A binder for this site on the anti-anti-sigma factor from Actinoplanes had to cover a hydrophobic patch of methionine, leucine and phenylalanine while also accommodating the charged, mostly acidic loops beside it. All structures and outcomes described here were computed predictions, and none was tested by experiment.

Target sequence: MGECQEDLIVTTIRNAPGVITVRVIGELDIRTAPVLVKAVTDAAGERRDHLVRLDLAGVSFCDHAALRALHAAGVAAGPERVRIVATHHAVDMLLRLCGISTFLGHPAGATFCPN

Starting design, a 77-residue helical minibinder: PSFFFQLFEAIIEAGDTGNPKLLPKIKAIAFRIKKSNPSEEDWRLLRTFSDVVLGSKRLRKFRLQLREIFEDLLAAP

Modelled complex:
């Protein structure tokens, strides 16, 4: 069972060797970010030789404070331990507005612009 | 910071505080964007921005007012 916050559902999936996937659905903001940060930190600490995949395709709204918190958790896990594998265009839009070119292995502004 | 970033930050502040007195500020920033002669790429980003904002549960309290602001902004040729 994934973690549930008012507007955010976080599910951790362990069905592949060498990989833990953290899937996120809902709105990622300063209120909901702690749930995601805990899930990422726990996944990274559970298996130090595994890749933590972040599936953000379900993140329909995102703010800058939440992105900062997620980035800090990813950096704390170590180099290339946490990688984004999918995004919603809301995430890509925010990365562009913030001038961020690469975020946890995800190239911003080039790949996921729906318009 | 760009007018687009300023617009986003003002909308986030309105959602965080629930304060309807921030709506005139949002409208003023939208007007400044319209006056700035946005490029076609800027208009595309602004349409994405509108979709994200109007679909947000966090901003539901102001959805009708925000819809009117974006409709006015995007209606200009």
């Amino acid at each position: 069972m994934g973690e549930c916050q008012e507007d955010l559902i976080v599910t951790t999936i362990r069905n592949a060797p060498g990989v833990i996937t953290v899937r996120v659905i809902g709105e990622l903001d300063i209120r909901t970010a702690p749930v995601l940060v805990k899930a990422v930190t726990d996944a990274a600490g559970e298996r130090r030789d595994h890749l933590v995949r972040l599936d953000l395709a379900g993140v329909s709204f995102c703010d800058h404070a939440a992105l900062r918190a997620l980035h800090a958790a990813g950096v704390a896990a170590g180099p290339e331990r946490v990688r984004i594998v999918a995004t919603h265009h809301a995430v890509d839009m925010l990365l562009r507005l913030c001038g961020i070119s690469t975020f946890l292995g995800h190239p911003a502004g080039a790949t996921f612009c729906p318009n | 910071p760009s007018f687009f970033f300023q617009l986003f930050e003002a909308i986030i502040e309105a959602g965080d505080t629930g304060n309807p007195k921030l709506l005139p500020k949002i409208k003023a920033i939208a007007f400044r964007i319209k006056k700035s002669n946005p490029s076609e790429e800027d208009w595309r980003l602004l349409r994405t921005f509108s979709d994200v904002v109007l679909g947000s549960k966090r901003l539901r309290k102001f959805r009708l007012q925000l819809r009117e602001i974006f409709e006015d902004l995007l209606a200009a040729p």

Each candidate was made by substitution in the binder and compared with its parent, the best design so far.

Candidate 1 carried V52Y in helix 3, where valine had rested against the target's Phe61, Ala90 and Met93. It underperformed the start by a wide margin in silico. No reliable pose emerged, suggesting that the space was too small for a tyrosine ring.

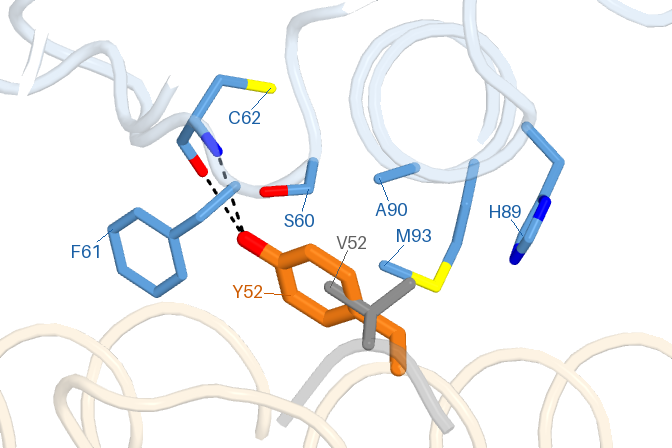
V52Y is shown with the old side chain in gray, the new one in orange and target residues, including Phe61, Ala90 and Met93, in blue. These views use one predicted model apiece and draw its polar contacts as dashes; the discussion ignores those that don't recur across predictions.

Candidate 2 combined F5Y and R58K. Phe5, in helix 1, had touched target Leu97, while Arg58, in a binder loop, had formed salt bridges with target Asp29 and Asp63 and a backbone hydrogen bond to Glu27. By the model, the pair was far less likely to bind. Its placement was uncertain, and this result alone could not apportion the loss.

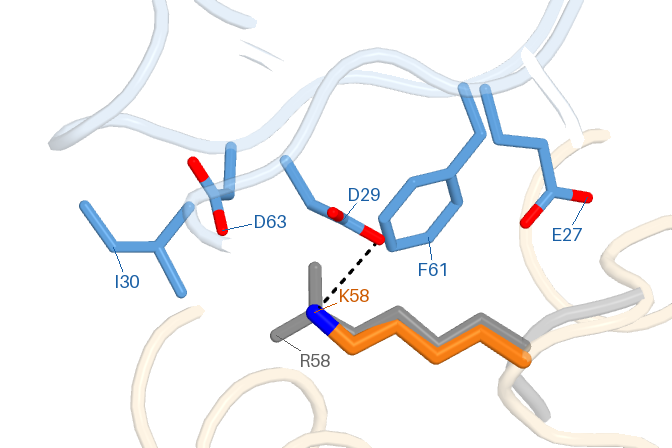
R58K near target Glu27, Asp29 and Asp63.

Candidate 3 introduced R44H in helix 3, where arginine had no consistent target contact. It performed about the same in silico and was not retained. The histidine reached target Phe112, a contact that apparently added little.

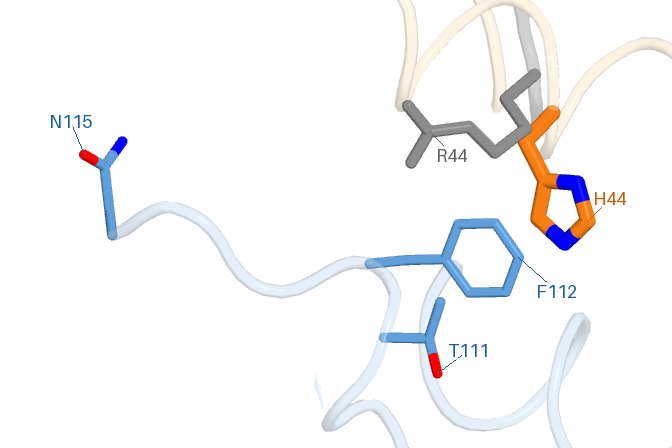
R44H beside target Thr111, Phe112 and Asn115.

In candidate 4, S56H replaced a loop serine that had hydrogen-bonded to target Glu27 and lain against Phe61. The model rated it far less likely to bind and gave no dependable pose. An imidazole ring probably could not fit where the small hydroxyl had.

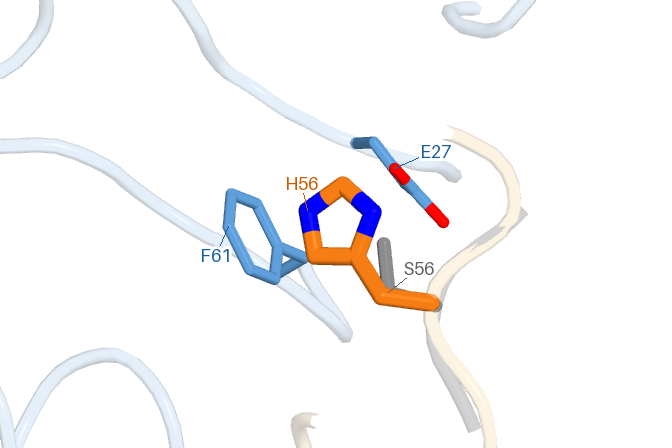
S56H, laid onto the earlier design's pose, with target Glu27 and Phe61.

Candidate 5 paired F49L, at a helix 3 contact with target Met93, with R58I, at the arginine bridging the two target aspartates. It underperformed severely in silico and could not be placed with confidence. Isoleucine cannot form salt bridges, a plausible cause, although F49L may have contributed.

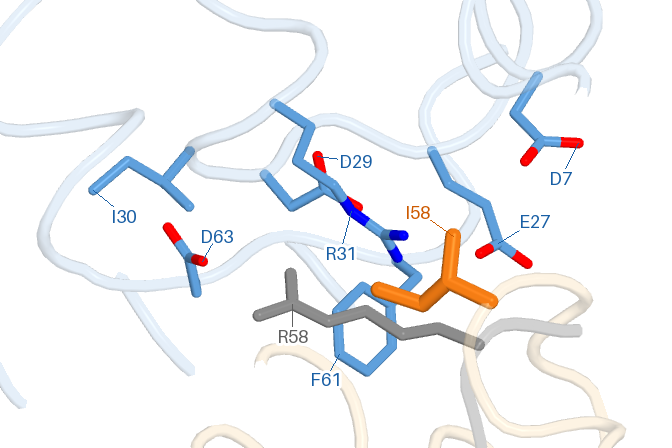
R58I among target Glu27, Asp29, Arg31 and Asp63.

Candidate 6 carried F5Y alone, adding a hydroxyl to the ring that had touched target Leu97. It was less likely to bind, by the model. The tyrosine only grazed target His64, Leu97 and Cys98, and the pose shifted, costing binder Arg58 its salt bridge to Asp63 and binder Leu59 its contact with Phe61. The hydroxyl seemed poorly accommodated, and the larger loss in candidate 2 implied that R58K had done further harm.

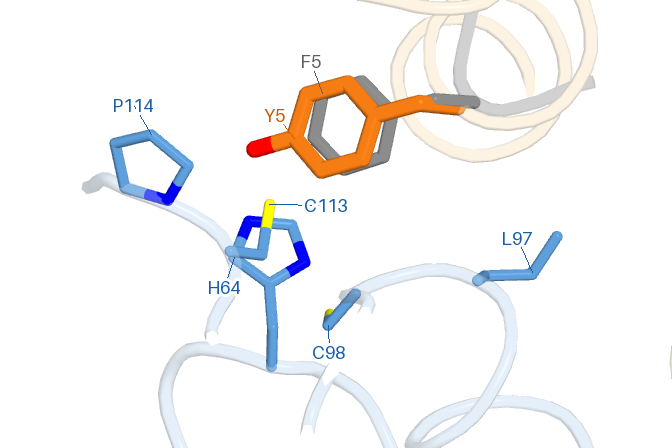
F5Y with target His64, Leu97 and Cys98.

Candidate 7 brought together F5R and R58Y, altering the contact with target Leu97 and the bridges to Asp29 and Asp63. It greatly underperformed in silico, with no credible pose. A charge at a hydrophobic contact, the loss of one beside the acids, or both could have been responsible.

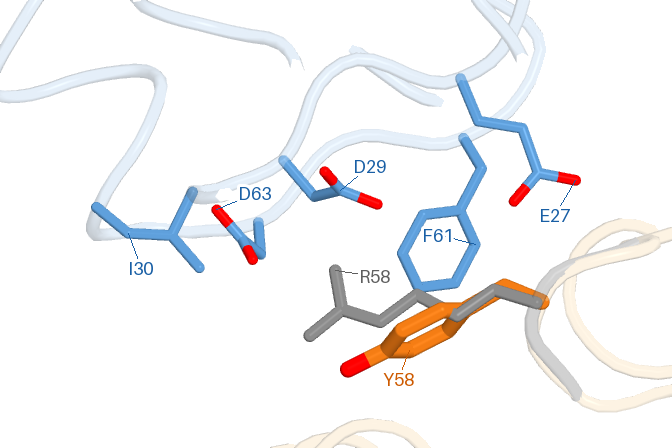
R58Y, laid onto the earlier design's pose, near target Glu27, Asp29 and Asp63.

Candidate 8 carried L45Y and V52F in helix 3. Leu45 had lightly brushed target Met93, Arg96 and Leu97, and Val52 had sat against Phe61, Ala90 and Met93. Binding was far less likely, by the model. No pose was trustworthy, which echoed candidate 1 and was consistent with crowding at position 52, though neither substitution was isolated.

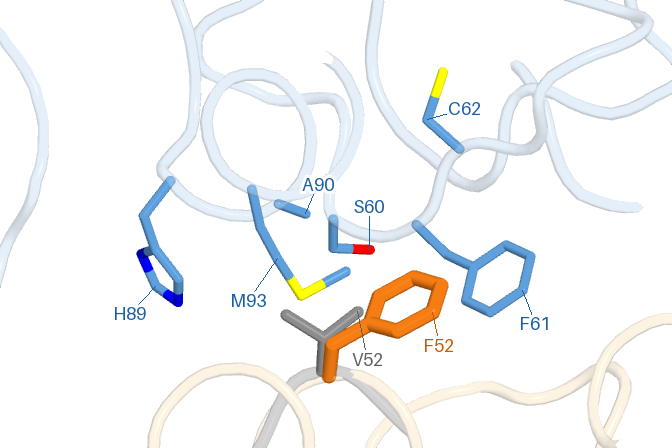
V52F, laid onto the earlier design's pose, with target Phe61, Ala90 and Met93.

In candidate 9, I12S replaced a helix 1 isoleucine that had lain against target Phe61 and Asp63. It outperformed the start in silico and became the best design so far. Serine scarcely reached either residue, while binder Phe8 gained contact with Phe61 and binder Arg58 came near the like-charged target Arg31. Removing a hydrophobic group from beside an aspartate may have let the helix settle more favorably.

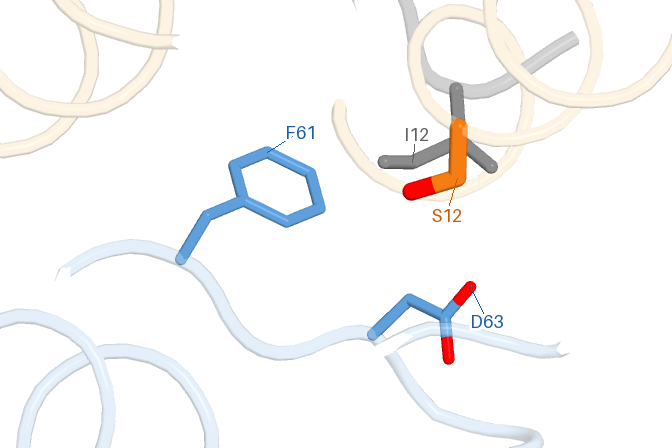
I12S beside target Phe61 and Asp63.

Candidate 10 added F8W and R58Q to that design. Phe8 had contacted target Phe61, Asp63, Met93, Leu94 and Leu97, and Arg58 had retained its salt bridge to Asp29. The combination underperformed in silico. Tryptophan hydrogen-bonded to the backbone of target Cys62 and traded Phe61, Met93 and Leu97 for His64, Leu67 and Cys98, while glutamine hydrogen-bonded to Asp63. These and other new contacts apparently did not repay the lost salt bridge and hydrophobic packing, including that of binder Phe5 on Leu97.

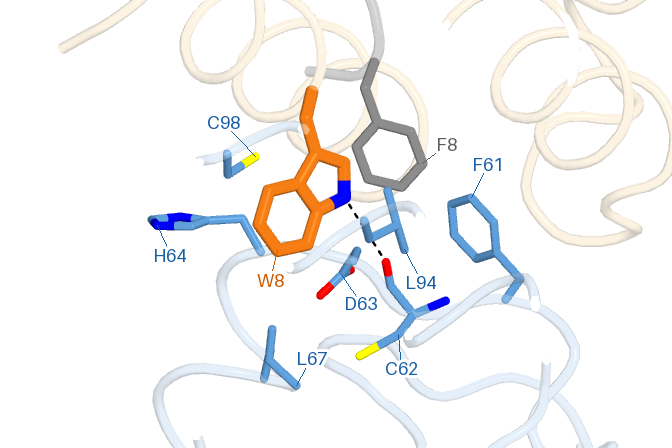
F8W among target Cys62, Asp63, His64, Leu67, Leu94 and Cys98.

Candidate 11 combined L45I and T48M. Leu45 had by then met target Leu97 and Phe112, and Thr48 had touched Met93, Phe112 and Pro114. The model judged it less likely to bind. Isoleucine kept only Phe112, methionine lay against target His89, and binder Val52 lost Met93. Poorer coverage of the hydrophobic patch was the likely cost.

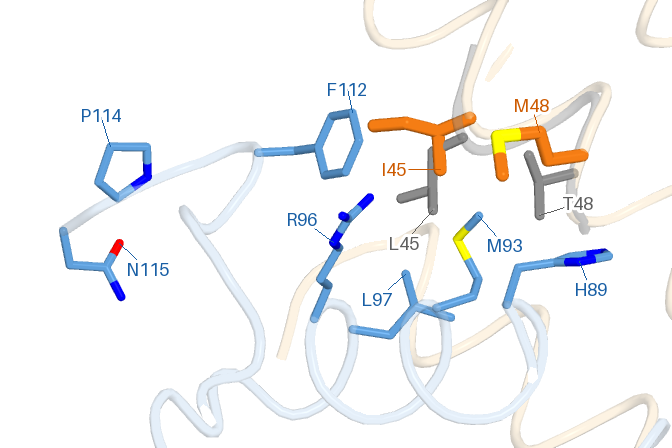
T48M and L45I with target His89, Met93, Leu97 and Phe112.

Candidate 12 made the single substitution F8S, at the ring lying between target Phe61 and the helix bearing Met93, Leu94 and Leu97. It underperformed heavily in silico. Serine made only faint contact with the two leucines, presumably leaving the middle of the interface unfilled.

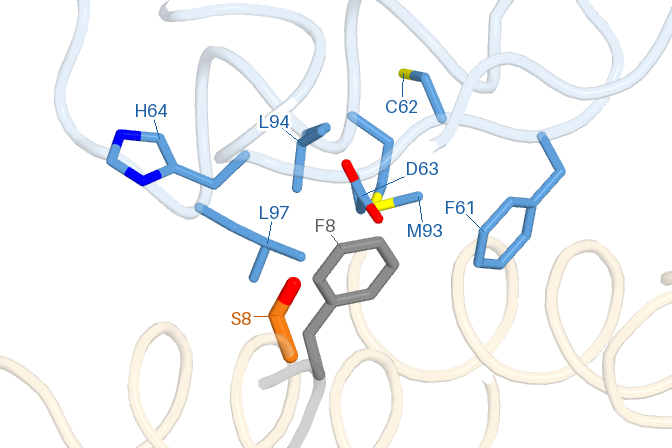
F8S with target Phe61, Met93, Leu94 and Leu97.

Candidate 13 carried D16N in helix 1, where aspartate had made a backbone hydrogen bond to target Arg31 and sat close to Asp63. It was more likely to bind, by the model, and was carried forward. Asparagine only skimmed target Asp29, Ile30 and Asp63, so the gain probably came from relieving repulsion between acids.

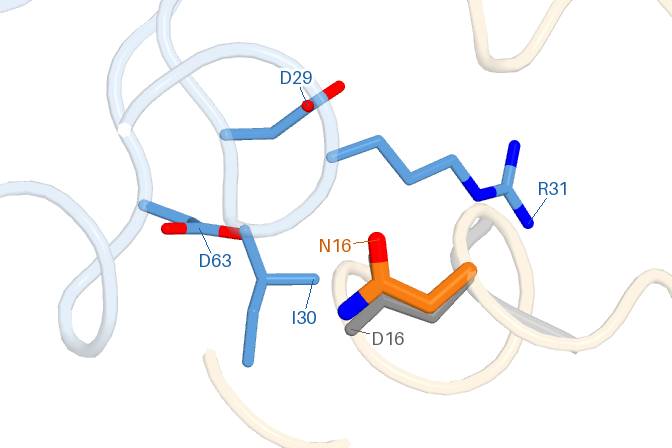
D16N near target Asp29, Ile30, Arg31 and Asp63.

Candidate 14 joined L45Y, at a leucine then touching target Arg96 and Leu97, with V52D, at the valine against Phe61, Ala90 and Met93. In silico, it underperformed the best design so far. Tyrosine met target Met93 and Phe112, aspartate hydrogen-bonded to His89, and binder Phe8 and Ser56 both lost Phe61, with Phe8 also losing Met93. A carboxylate likely suited the valine's nonpolar surroundings poorly, although the tyrosine's share was unknown.

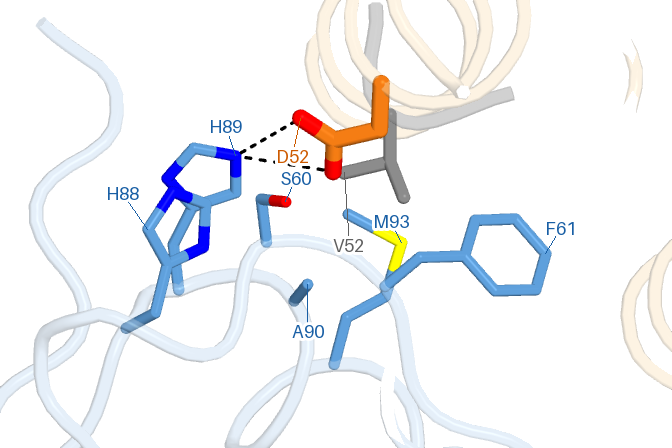
V52D with target Phe61, His89, Ala90 and Met93.

Candidate 15 carried F5L and F49M. Phe5 had contacted target His64, Leu97 and Cys98, and Phe49 had contacted Met93. The pair outperformed its parent by a wide margin in silico, and both substitutions were kept. Leucine retained Leu97 and Cys98, and methionine spanned Met93 and Leu97. Binder Glu9 and Asn16 also gained hydrogen bonds to target His64 and Asp63, respectively. Aliphatic side chains may have allowed a closer fit than the rigid rings, but neither could be credited alone.

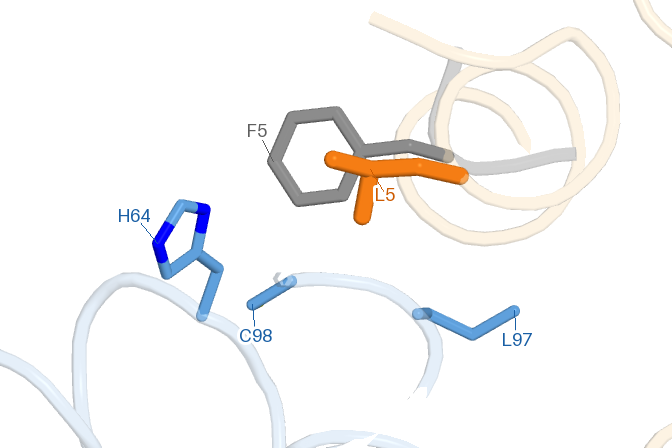
F5L beside target His64, Leu97 and Cys98.

Candidate 16 combined F8I and N16E. Phe8 had touched target Phe61, Cys62, Met93, Leu94 and Leu97, while Asn16 had rested on Ile30 and hydrogen-bonded to Asp63. By the model, binding became less likely. Isoleucine held only Met93 and Leu97, glutamate hardly reached target Ile30 and Arg31, and binder Phe4 gained Leu97 as Met49 lost it. Reduced packing and the return of an acid near Asp63 were both plausible causes.

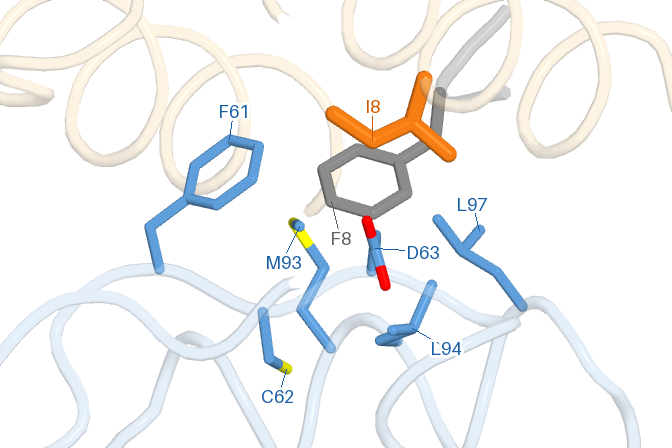
F8I with target Phe61, Cys62, Met93, Leu94 and Leu97.

Candidate 17 placed L64P in helix 4, at a leucine with no persistent target contact. It was about as likely to bind, by the model, and was not kept. Proline likewise stayed clear of the target, which probably explained the indifference, although it generally destabilizes helices.

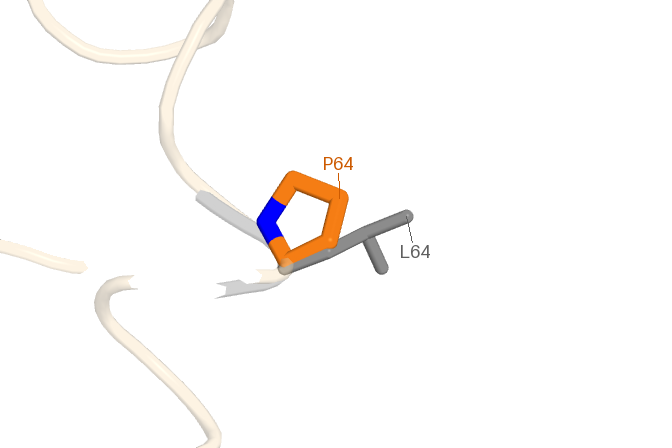
L64P, with no target residue close enough to be drawn.

The best design overall was candidate 15, which carried F5L, I12S, D16N and F49M. It far outperformed the start in silico, and its interface was predicted with confidence.

Final sequence: PSFFLQLFEAISEAGNTGNPKLLPKIKAIAFRIKKSNPSEEDWRLLRTMSDVVLGSKRLRKFRLQLREIFEDLLAAP

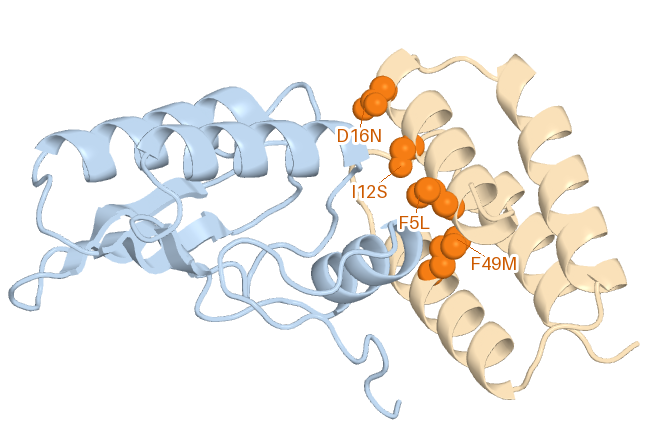
The final complex, with the target in pale blue, the binder in pale orange and the side chains that differ from the start as orange spheres.

The predictions favored a closely fitted hydrophobic center over target Phe61, Met93, Leu94 and Leu97. On the binder, this meant phenylalanine at position 8 and a compact valine at 52, flanked by Leu45, Thr48 and the aliphatic pair Leu5 and Met49. Toward the target's acidic loops, they favored small serines at binder positions 12 and 56, a neutral amide at 16 to hydrogen-bond with Asp63, and arginine at 58 to pair with Asp29. The binder's loop also held target Glu27 through hydrogen bonds, and its Glu9 engaged target His64. The clearest things to avoid, each seen as a single substitution, were serine at 8, tyrosine at 5 or 52, and histidine at 56. Acids at 16 or 52 and replacements for Arg58 were also disfavored, although much of that evidence came from paired substitutions.